Side-chain replacements in a nanobody against ribonuclease 3

The target was the RNase III domain of ribonuclease 3 from Francisella philomiragia subsp. philomiragia. Its site was a largely helical, hydrophobic surface bordered by loops and acidic residues.

Target sequence: YSRLYKILGYSFKNYTLLVRALTHRSKTKKNYERLEFLGDSILGFVIAEVLYMEFPDLAEGKLSQIRSKLVKGVTLANLALNFKLDEYIILGASEQGGHKREKILEDVFEAIIGAIYLDSD

Starting nanobody sequence: EVQLQESGGGLVQAGGSLRLSCAASGSNGLFFALGWYRQAPGKQREVVAVIFLFGFAIYVDSVKGRFTISRDNAKNTVYLQMNSLKPEDTAVYYCNVRILRLPRRDEWGKGTLVTVSS

Predicted structure:
């Protein structure tokens, strides 16, 4: 995973968290879904925190528009592709060929955020 | 520890351009947002621009259309291209990184002076 760590700018201490964040439910019960749940909340919070603290003159409507744009599924999927996460996604037989599906890429990106949060502590 | 090193400051005439760079090195943390801030003499530090991991950038109104922030995630480097510089842009420019951690953790550079003469 050394190439992935360089692209992310983060090196995992707990290999199991990384593998879980990359694993689709089609492969195993120990998959990315719970990490995705956590990562979605962290992503929304950190974006909102930065906008609130650094741009005090932006009205709430503008803050909400920016946050929605940043967490939009296509936005997160494009980030996942830029990090080459599609090359590392672990799929089961029923999902083979799905490494570049927008929903999977979005979910894996959020799961990686959740995994980094847990591992960096 | 994260270490931040700004460069590219200097003296420039009004209407001129400068490009600031800030290289981040050190600790194992995801750099969620990178920013440029400035502090003029006798004033508080203010935001200039912030760029998120996603490449989305936000600018203070006074620099919109003149300044461009960019980042290189592989190098953990943030840039500020400053065009059409004005004397009111004179300040010490600082880079900042918002690391993906709780509680909130920011790291700051030591600053680089930009002087814009009329």
């Amino acid at each position: 995973y050394s190439r992935l760590y360089k692209i992310l700018g983060y090196s995992f201490k707990n290999y199991t968290l990384l593998v879980r964040a990359l694993t689709h439910r089609s492969k195993t019960k120990k998959n990315y879904e719970r990490l995705e749940f956590l990562g979605d909340s962290i992503l929304g919070f950190v974006i909102a925190e930065v906008l609130y603290m650094e741009f005090p003159d932006l009205a709430e409507g503008k803050l909400s528009q920016i946050r929605s744009k940043l967490v939009k599924g296509v936005t997160l999927a494009n980030l996942a592709l830029n990090f080459k996460l599609d090359e590392y996604i672990i799929l089961g037989a029923s999902e083979q060929g799905g490494h570049k599906r927008e929903k999977i890429l979005e979910d894996v990106f959020e799961a990686i955020i959740g995994a980094i949060y847990l591992d960096s502590d | 520890e994260v270490q931040l090193q700004e460069s590219g400051g200097g003296l420039v005439q009004a209407g001129g351009s400068l490009r600031l760079s800030c290289a981040a090195s050190g600790s194992n943390g995801l750099f969620f947002a990178l920013g440029w801030y400035r502090q003029a003499p006798g004033k508080q530090r203010e935001v200039v621009a912030v760029i998120f991991l996603f490449g989305f950038a936000i600018y203070v109104d006074s620099v919109k259309g003149r300044f461009t922030i960019s980042r290189d995630n592989a190098k953990n480097t943030v840039y500020l291209q400053m065009n059409s510089l004005k004397p009111e842009d004179t300040a010490v420019y600082y880079c900042n990184v918002r690391i993906l951690r709780l509680p909130r953790r920011d790291e700051w550079g030591k600053g680089t002076l930009v002087t814009v003469s009329s």

All structures and outcomes here were predicted by computation, and none was measured. Numbering runs sequentially along each chain, without an antibody scheme. Every replacement was in the binder, and each step was made on and compared with the reference, the best design so far. CDR1, CDR2 and CDR3 are the binder's recognition loops.

Step 1 was F56V+R104N. F56 in CDR2 had touched target I66 and L70, while R104 in CDR3 had met target E49 and M53 and formed a salt bridge with E54. The predicted hold on the target loosened. V56 kept only target L70 and N104 had no stable partner, so both lost packing and lost charge pairing may have mattered.

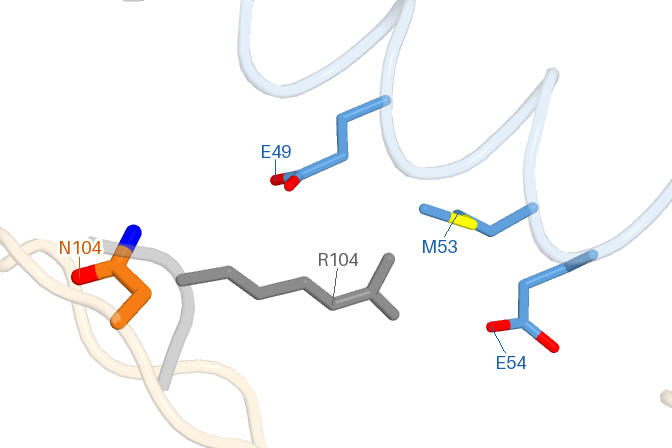
R104N near target E49, M53 and E54, with the old side chain gray, the new one orange and target residues blue. Only one of the repeated predictions is pictured each time, with dashes for its possible hydrogen bonds; the discussion ignores those that don't recur across predictions.

Step 2 was F32K+A33T+R105Y. In CDR1, F32 had covered target L43, V46 and I47, and A33 target V50; R105 had no regular partner. The variant was thought less able to bind. K32 and Y105 made no lasting contact and T33 only grazed target V50, suggesting that hydrophobic packing was lost without enough in return.

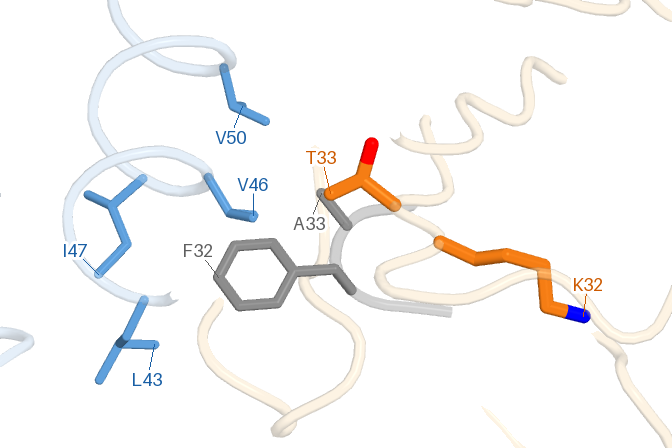
F32K+A33T near target L43, V46, I47 and V50.

Step 3 was F52Y+L53P+R98Y. In CDR2, F52 had rested on target I47, V50, L51 and L70, and L53 on target F83; R98 in CDR3 had paired with target E49. Predicted engagement waned sharply. The binder could not be placed reliably, leaving no contacts to explain why.

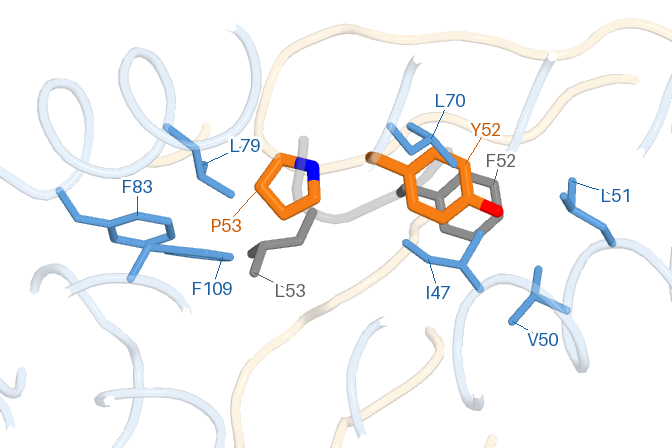
F52Y+L53P near target I47, V50, L70 and F83.

Step 4 was G29L+F52Y+R104N. G29 had brushed target G9 and Y10, F52 had occupied its hydrophobic patch, and R104 had paired with target E54. The modelled complex seemed more loosely bound. L29 added nothing, Y52 kept only target V50, and N104 lost the salt bridge. Tyrosine's hydroxyl, costly to bury without a partner, may have suited the patch poorly.

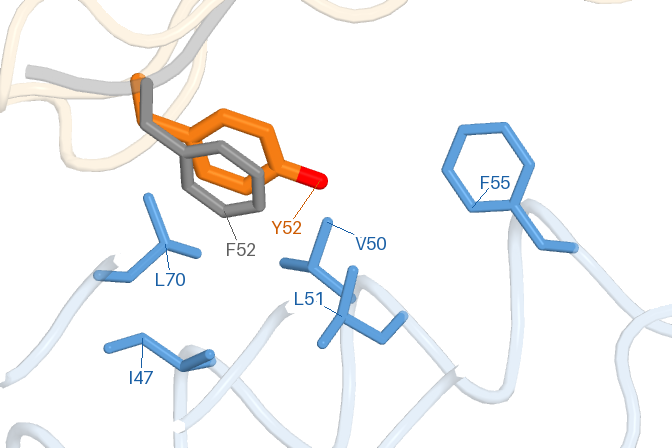
F52Y near target I47, V50, L51 and L70.

Step 5 was N28T+F32R+R104G. N28 had touched target Y10 and hydrogen-bonded to the S11 backbone; F32 had covered target L43, V46 and I47, and R104 had paired with target E54. The predicted hold became much looser. The binder shifted and none of the new residues kept a contact, probably leaving too few anchors.

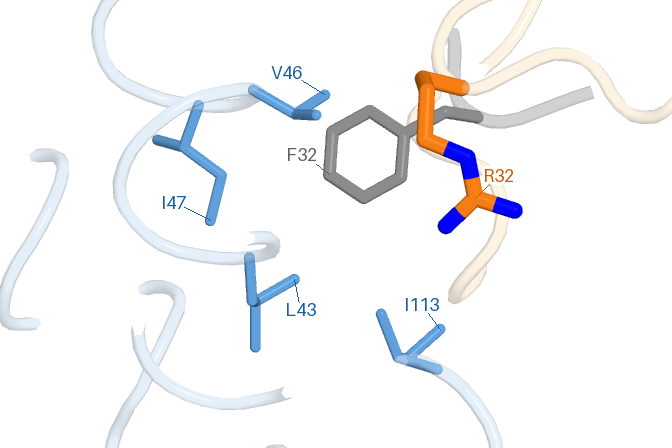
F32R near target L43, V46 and I47.

Step 6 was L30H+F52Y. L30 in CDR1 had touched target I116, and F52 the patch around target I47. The variant was predicted to be far less able to bind. H30 reached target Y10, I116 and S120, but Y52 again kept only target V50. Added polarity against hydrophobic surface was a plausible cause.

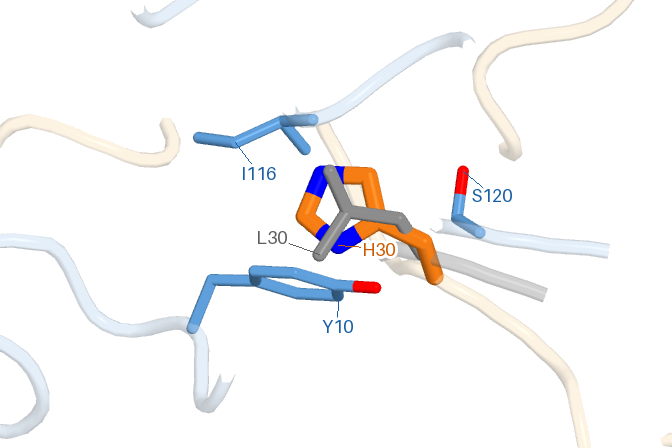
L30H near target Y10, I116 and S120, with the old binder overlaid on the new pose.

Step 7 was L30F+F54L. L30 had touched target I116, and F54 in CDR2 had lain among target L43, I47, L70, L76, L79 and F109. Predicted engagement intensified, and this variant replaced the start as the reference. F30 spanned target F83, I113 and I116, while L54 moved to target T75, N78 and L79. The new ring may have covered more hydrophobic surface, though neither replacement was tested alone.

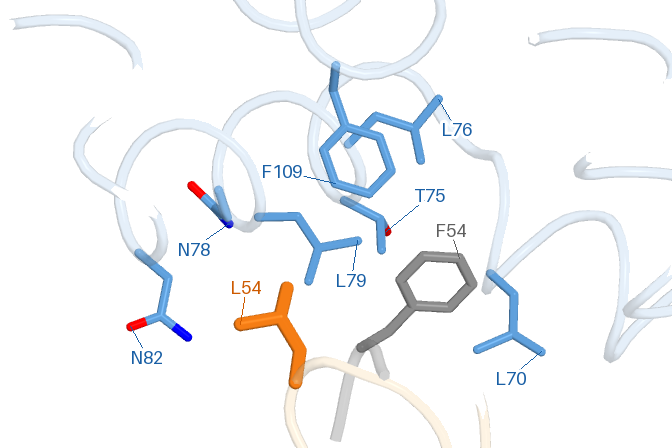
F54L near target L70, T75, N78 and L79.

Step 8 was F52I. F52 had contacted target I47, V50, L51 and L70. The modelled complex seemed more tightly bound, and the replacement was carried forward. I52 touched only target V50 and L70, but binder F32 regained target L43 and binder L54 reached target F83. A compact, nonpolar side chain may have let its neighbours settle better.

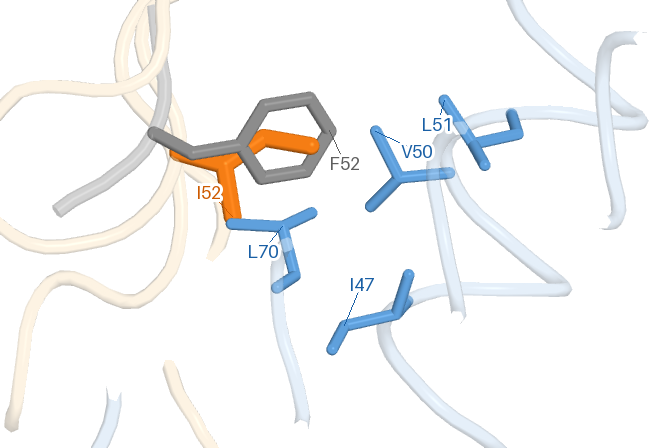
F52I near target I47, V50, L51 and L70.

Step 9 was R101L in CDR3, where the arginine had only skimmed target S120. The predicted hold became much looser. L101 rested on target S120, while binder I52 lost target L70 and binder L54 lost target L79 and N82. Disturbed CDR2 packing, or lost positive charge near target D121, might have been responsible.

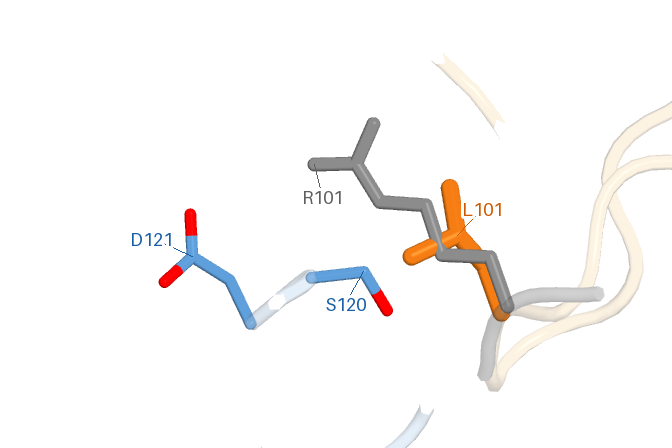
R101L near target S120 and D121.

Step 10 was F30Y+L53Y+Y59L. F30 had covered target F83, I113 and I116, L53 had touched target L79, and Y59 had grazed target F55. The variant was thought less able to bind. Y30 met target Y10 and I116, L59 had no partner, and Y53 spread over target L43, I47, L70, L79 and F109. That gain apparently failed to offset the losses, which included binder N28's hydrogen bond.

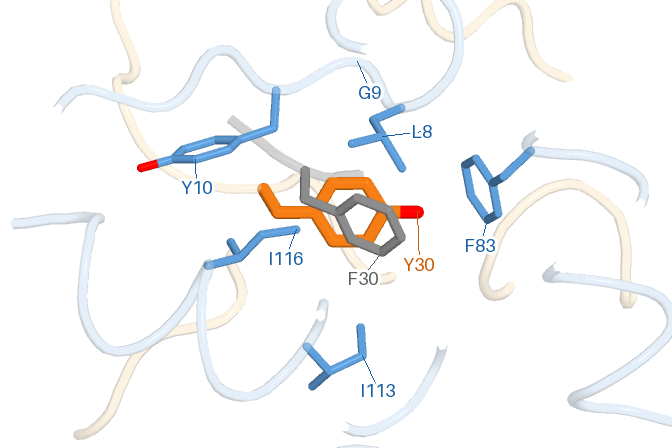
F30Y near target Y10, F83, I113 and I116.

Step 11 was N28T+F56L+R104G. N28 had met target Y10 and S11, F56 target I66, K69 and L70, and R104 target E49 and E54. Predicted engagement waned greatly. In a shifted pose, L56 lay on target L70, L76 and L79, while T28 and G104 were unengaged. As in step 5, losing polar anchors probably contributed.

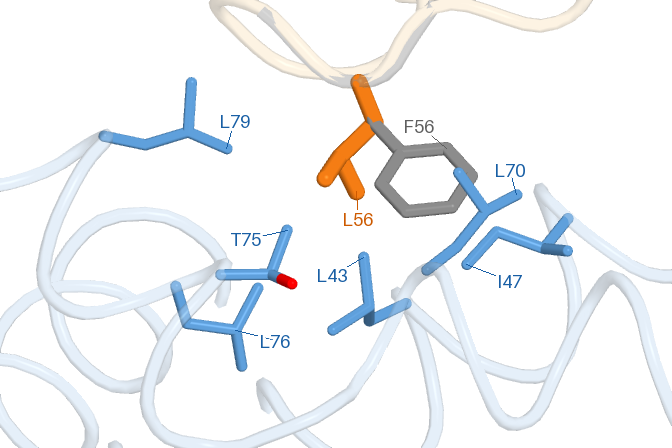
F56L near target L70, L76 and L79, with the old binder overlaid on the new pose.

Step 12 was V50A+L54F. Binder V50 had touched target F55, and L54 target L79, N82 and F83. The modelled complex seemed more loosely bound. A50 kept its partner, while F54 met target L79 and F83 without regaining its original seat. Binder F32 lost target L43, but these small differences offered no clear explanation.

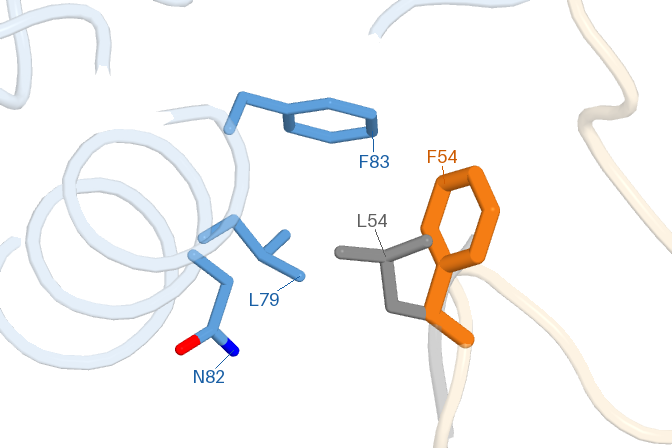
L54F near target L79, N82 and F83.

Step 13 was S27H+N28F+L54I. S27 had brushed target G9, N28 had met target Y10 and S11, and L54 target L79, N82 and F83. The predicted hold was neither noticeably tighter nor looser, so the reference stayed. The binder shifted, leaving H27 and F28 unengaged and I54 on target F83 and F109. New packing of binder F31 against target I42 and I113 may have compensated.

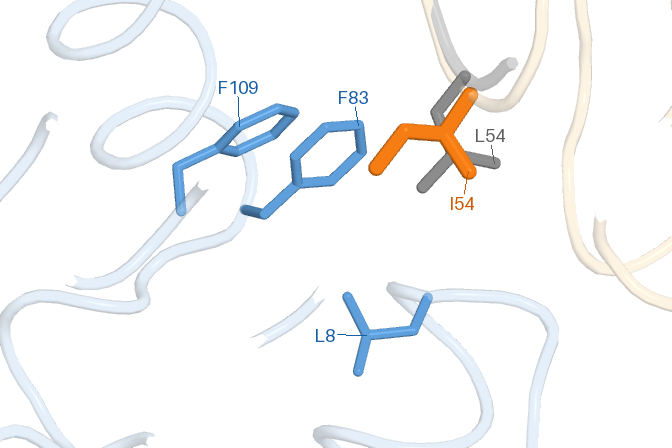
L54I near target L8, F83 and F109, with the old binder overlaid on the new pose.

Step 14 was Y59S+R101M+L102V. Y59 and R101 had lightly touched target F55 and S120 respectively, and L102 had rested on target Y117. The variant was expected to be less able to bind. The new residues kept similar contacts, but binder R98 and R104 lost their salt bridges to target E49 and E54, a possible indirect cost.

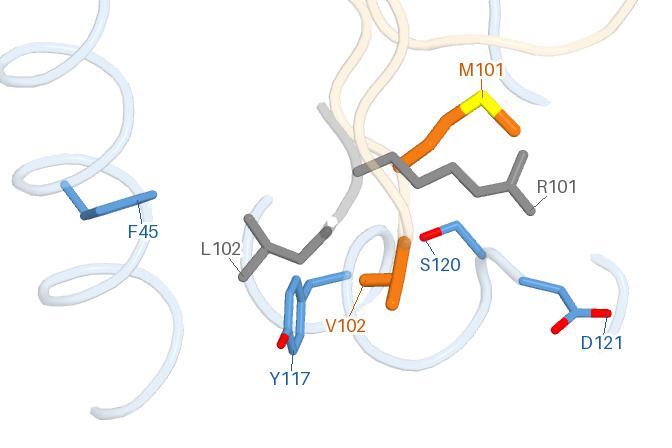
R101M+L102V near target F45, Y117, S120 and D121.

Step 15 was F56L+I58V. F56 had lain against target I66, K69 and L70, and I58 against target F55. Predicted engagement waned. L56 lost target K69 while V58 added target I66, an exchange that did not clearly explain the decline.

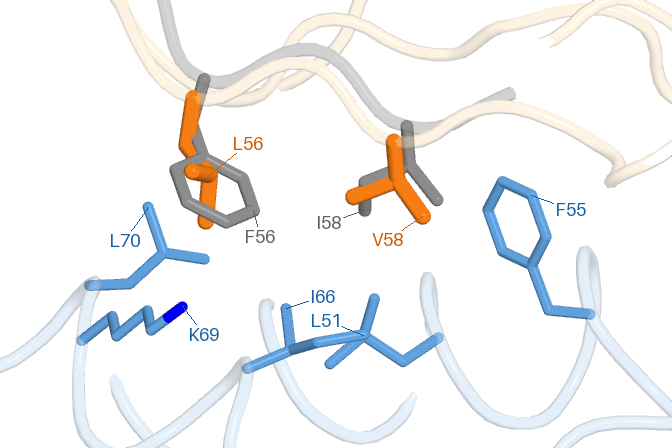
F56L+I58V near target F55, I66, K69 and L70.

Step 16 was F30L+I52Y+F56Q. F30 had covered target F83, I113 and I116, I52 target V50 and L70, and F56 target I66, K69 and L70. The modelled complex seemed far more loosely bound. No dependable pose emerged, so a loss of hydrophobic fit was only a guess.

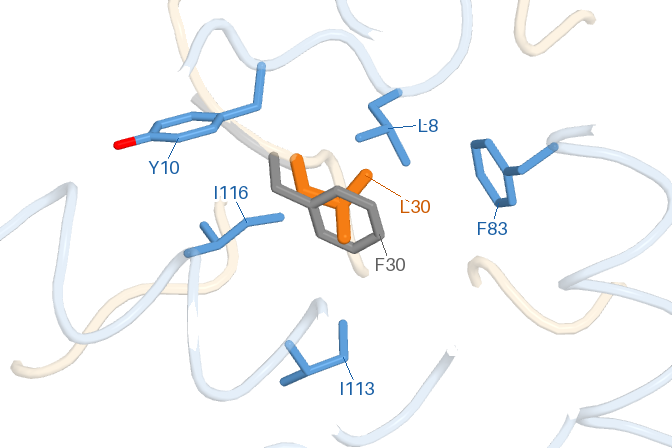
F30L near target F83, I113 and I116.

Step 17 was A57I, at a CDR2 position with no lasting target contact. The predicted hold became much looser. I57 also had no partner, but binder L53 gained target L43 and I47 while binder L54 lost target L79 and N82. The bulkier, branched side chain may have reshaped the loop.

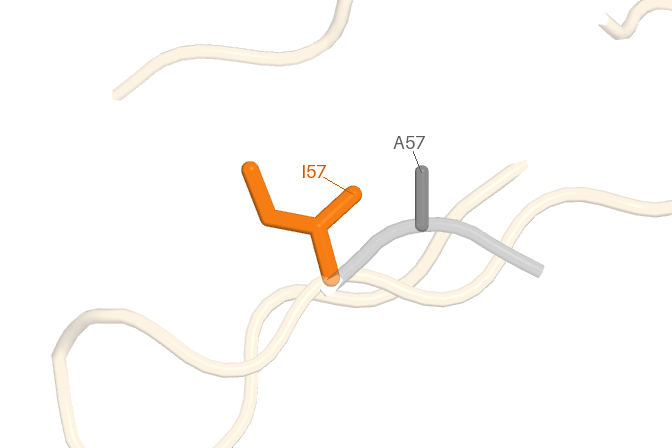
A57I, with no target residue close enough to draw.

Step 18 was F32K+A33T+F56I. F32 had covered target L43, V46 and I47, A33 target V50, and F56 target I66, K69 and L70. The variant was predicted to be better able to bind and became the reference. In a shifted pose, K32 lay on target V46 and formed a salt bridge with E49, T33 grazed target V46 and V50, and I56 met target L43 and L70. F32K+A33T had accompanied a decline in step 2, so lysine's value probably depended on surrounding replacements that let it reach an acidic partner.

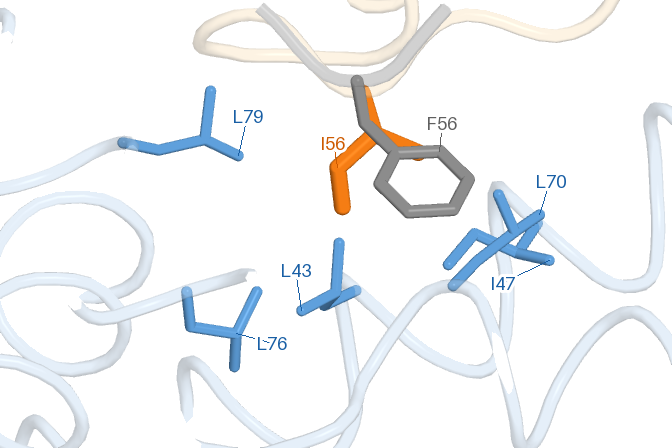
F56I near target L43, I47 and L70, with the old binder overlaid on the new pose.

Step 19 was F30M+K32W+I52Y. F30 had touched target Y10 and I116, K32 target V46 and E49, and I52 target V46, I47 and V50. Predicted engagement waned steeply. M30 kept only target Y10, W32 traded the salt bridge for target I113, I116 and Y117, and Y52 kept only target V50. Lost charge pairing and thinner CDR2 packing were likely contributors.

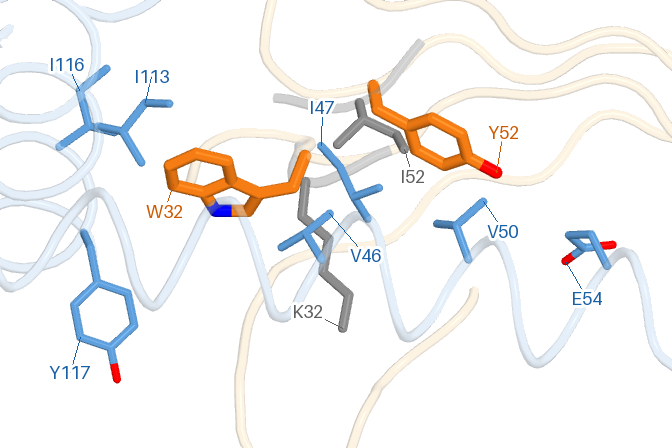
K32W+I52Y near target V46, V50, I113 and Y117.

The best design overall came from step 18. It carried L30F+F32K+A33T+F52I+F54L+F56I, had a confidently modelled interface, and was predicted to bind far better than the start.

Final sequence: EVQLQESGGGLVQAGGSLRLSCAASGSNGFFKTLGWYRQAPGKQREVVAVIILLGIAIYVDSVKGRFTISRDNAKNTVYLQMNSLKPEDTAVYYCNVRILRLPRRDEWGKGTLVTVSS

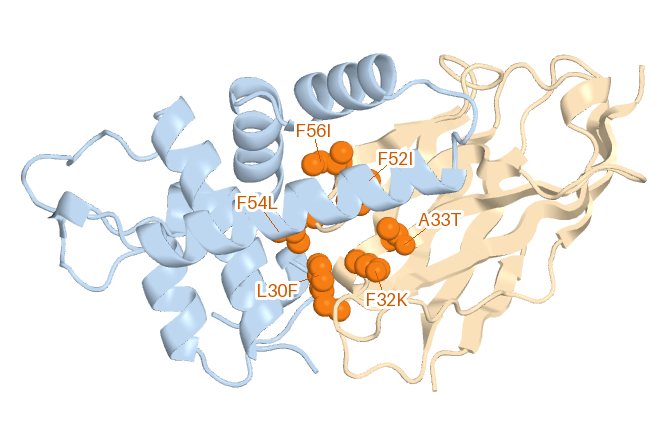
The whole final complex, with the target pale blue, the binder pale orange and side chains that differ from the start as orange spheres.

The predictions favored an aliphatic CDR2 over the target's hydrophobic helices: binder I52 on target V46, I47 and V50, binder L53 and L54 around target I113, and binder I56 and I58 around target L70. Binder F30 added a ring against target Y10 and I116. At the rim they favored polar partners, with binder K32 and R98 pairing with target E49 and E54, binder Y37 hydrogen-bonding to target E54, and binder N73 and R101 to the target backbone.

The predictions most directly disfavored isoleucine in place of binder A57 and leucine in place of R101, although both positions had little or no target contact when tested. Every variant with tyrosine at binder position 52 or without R104 also fared worse, though always alongside other replacements.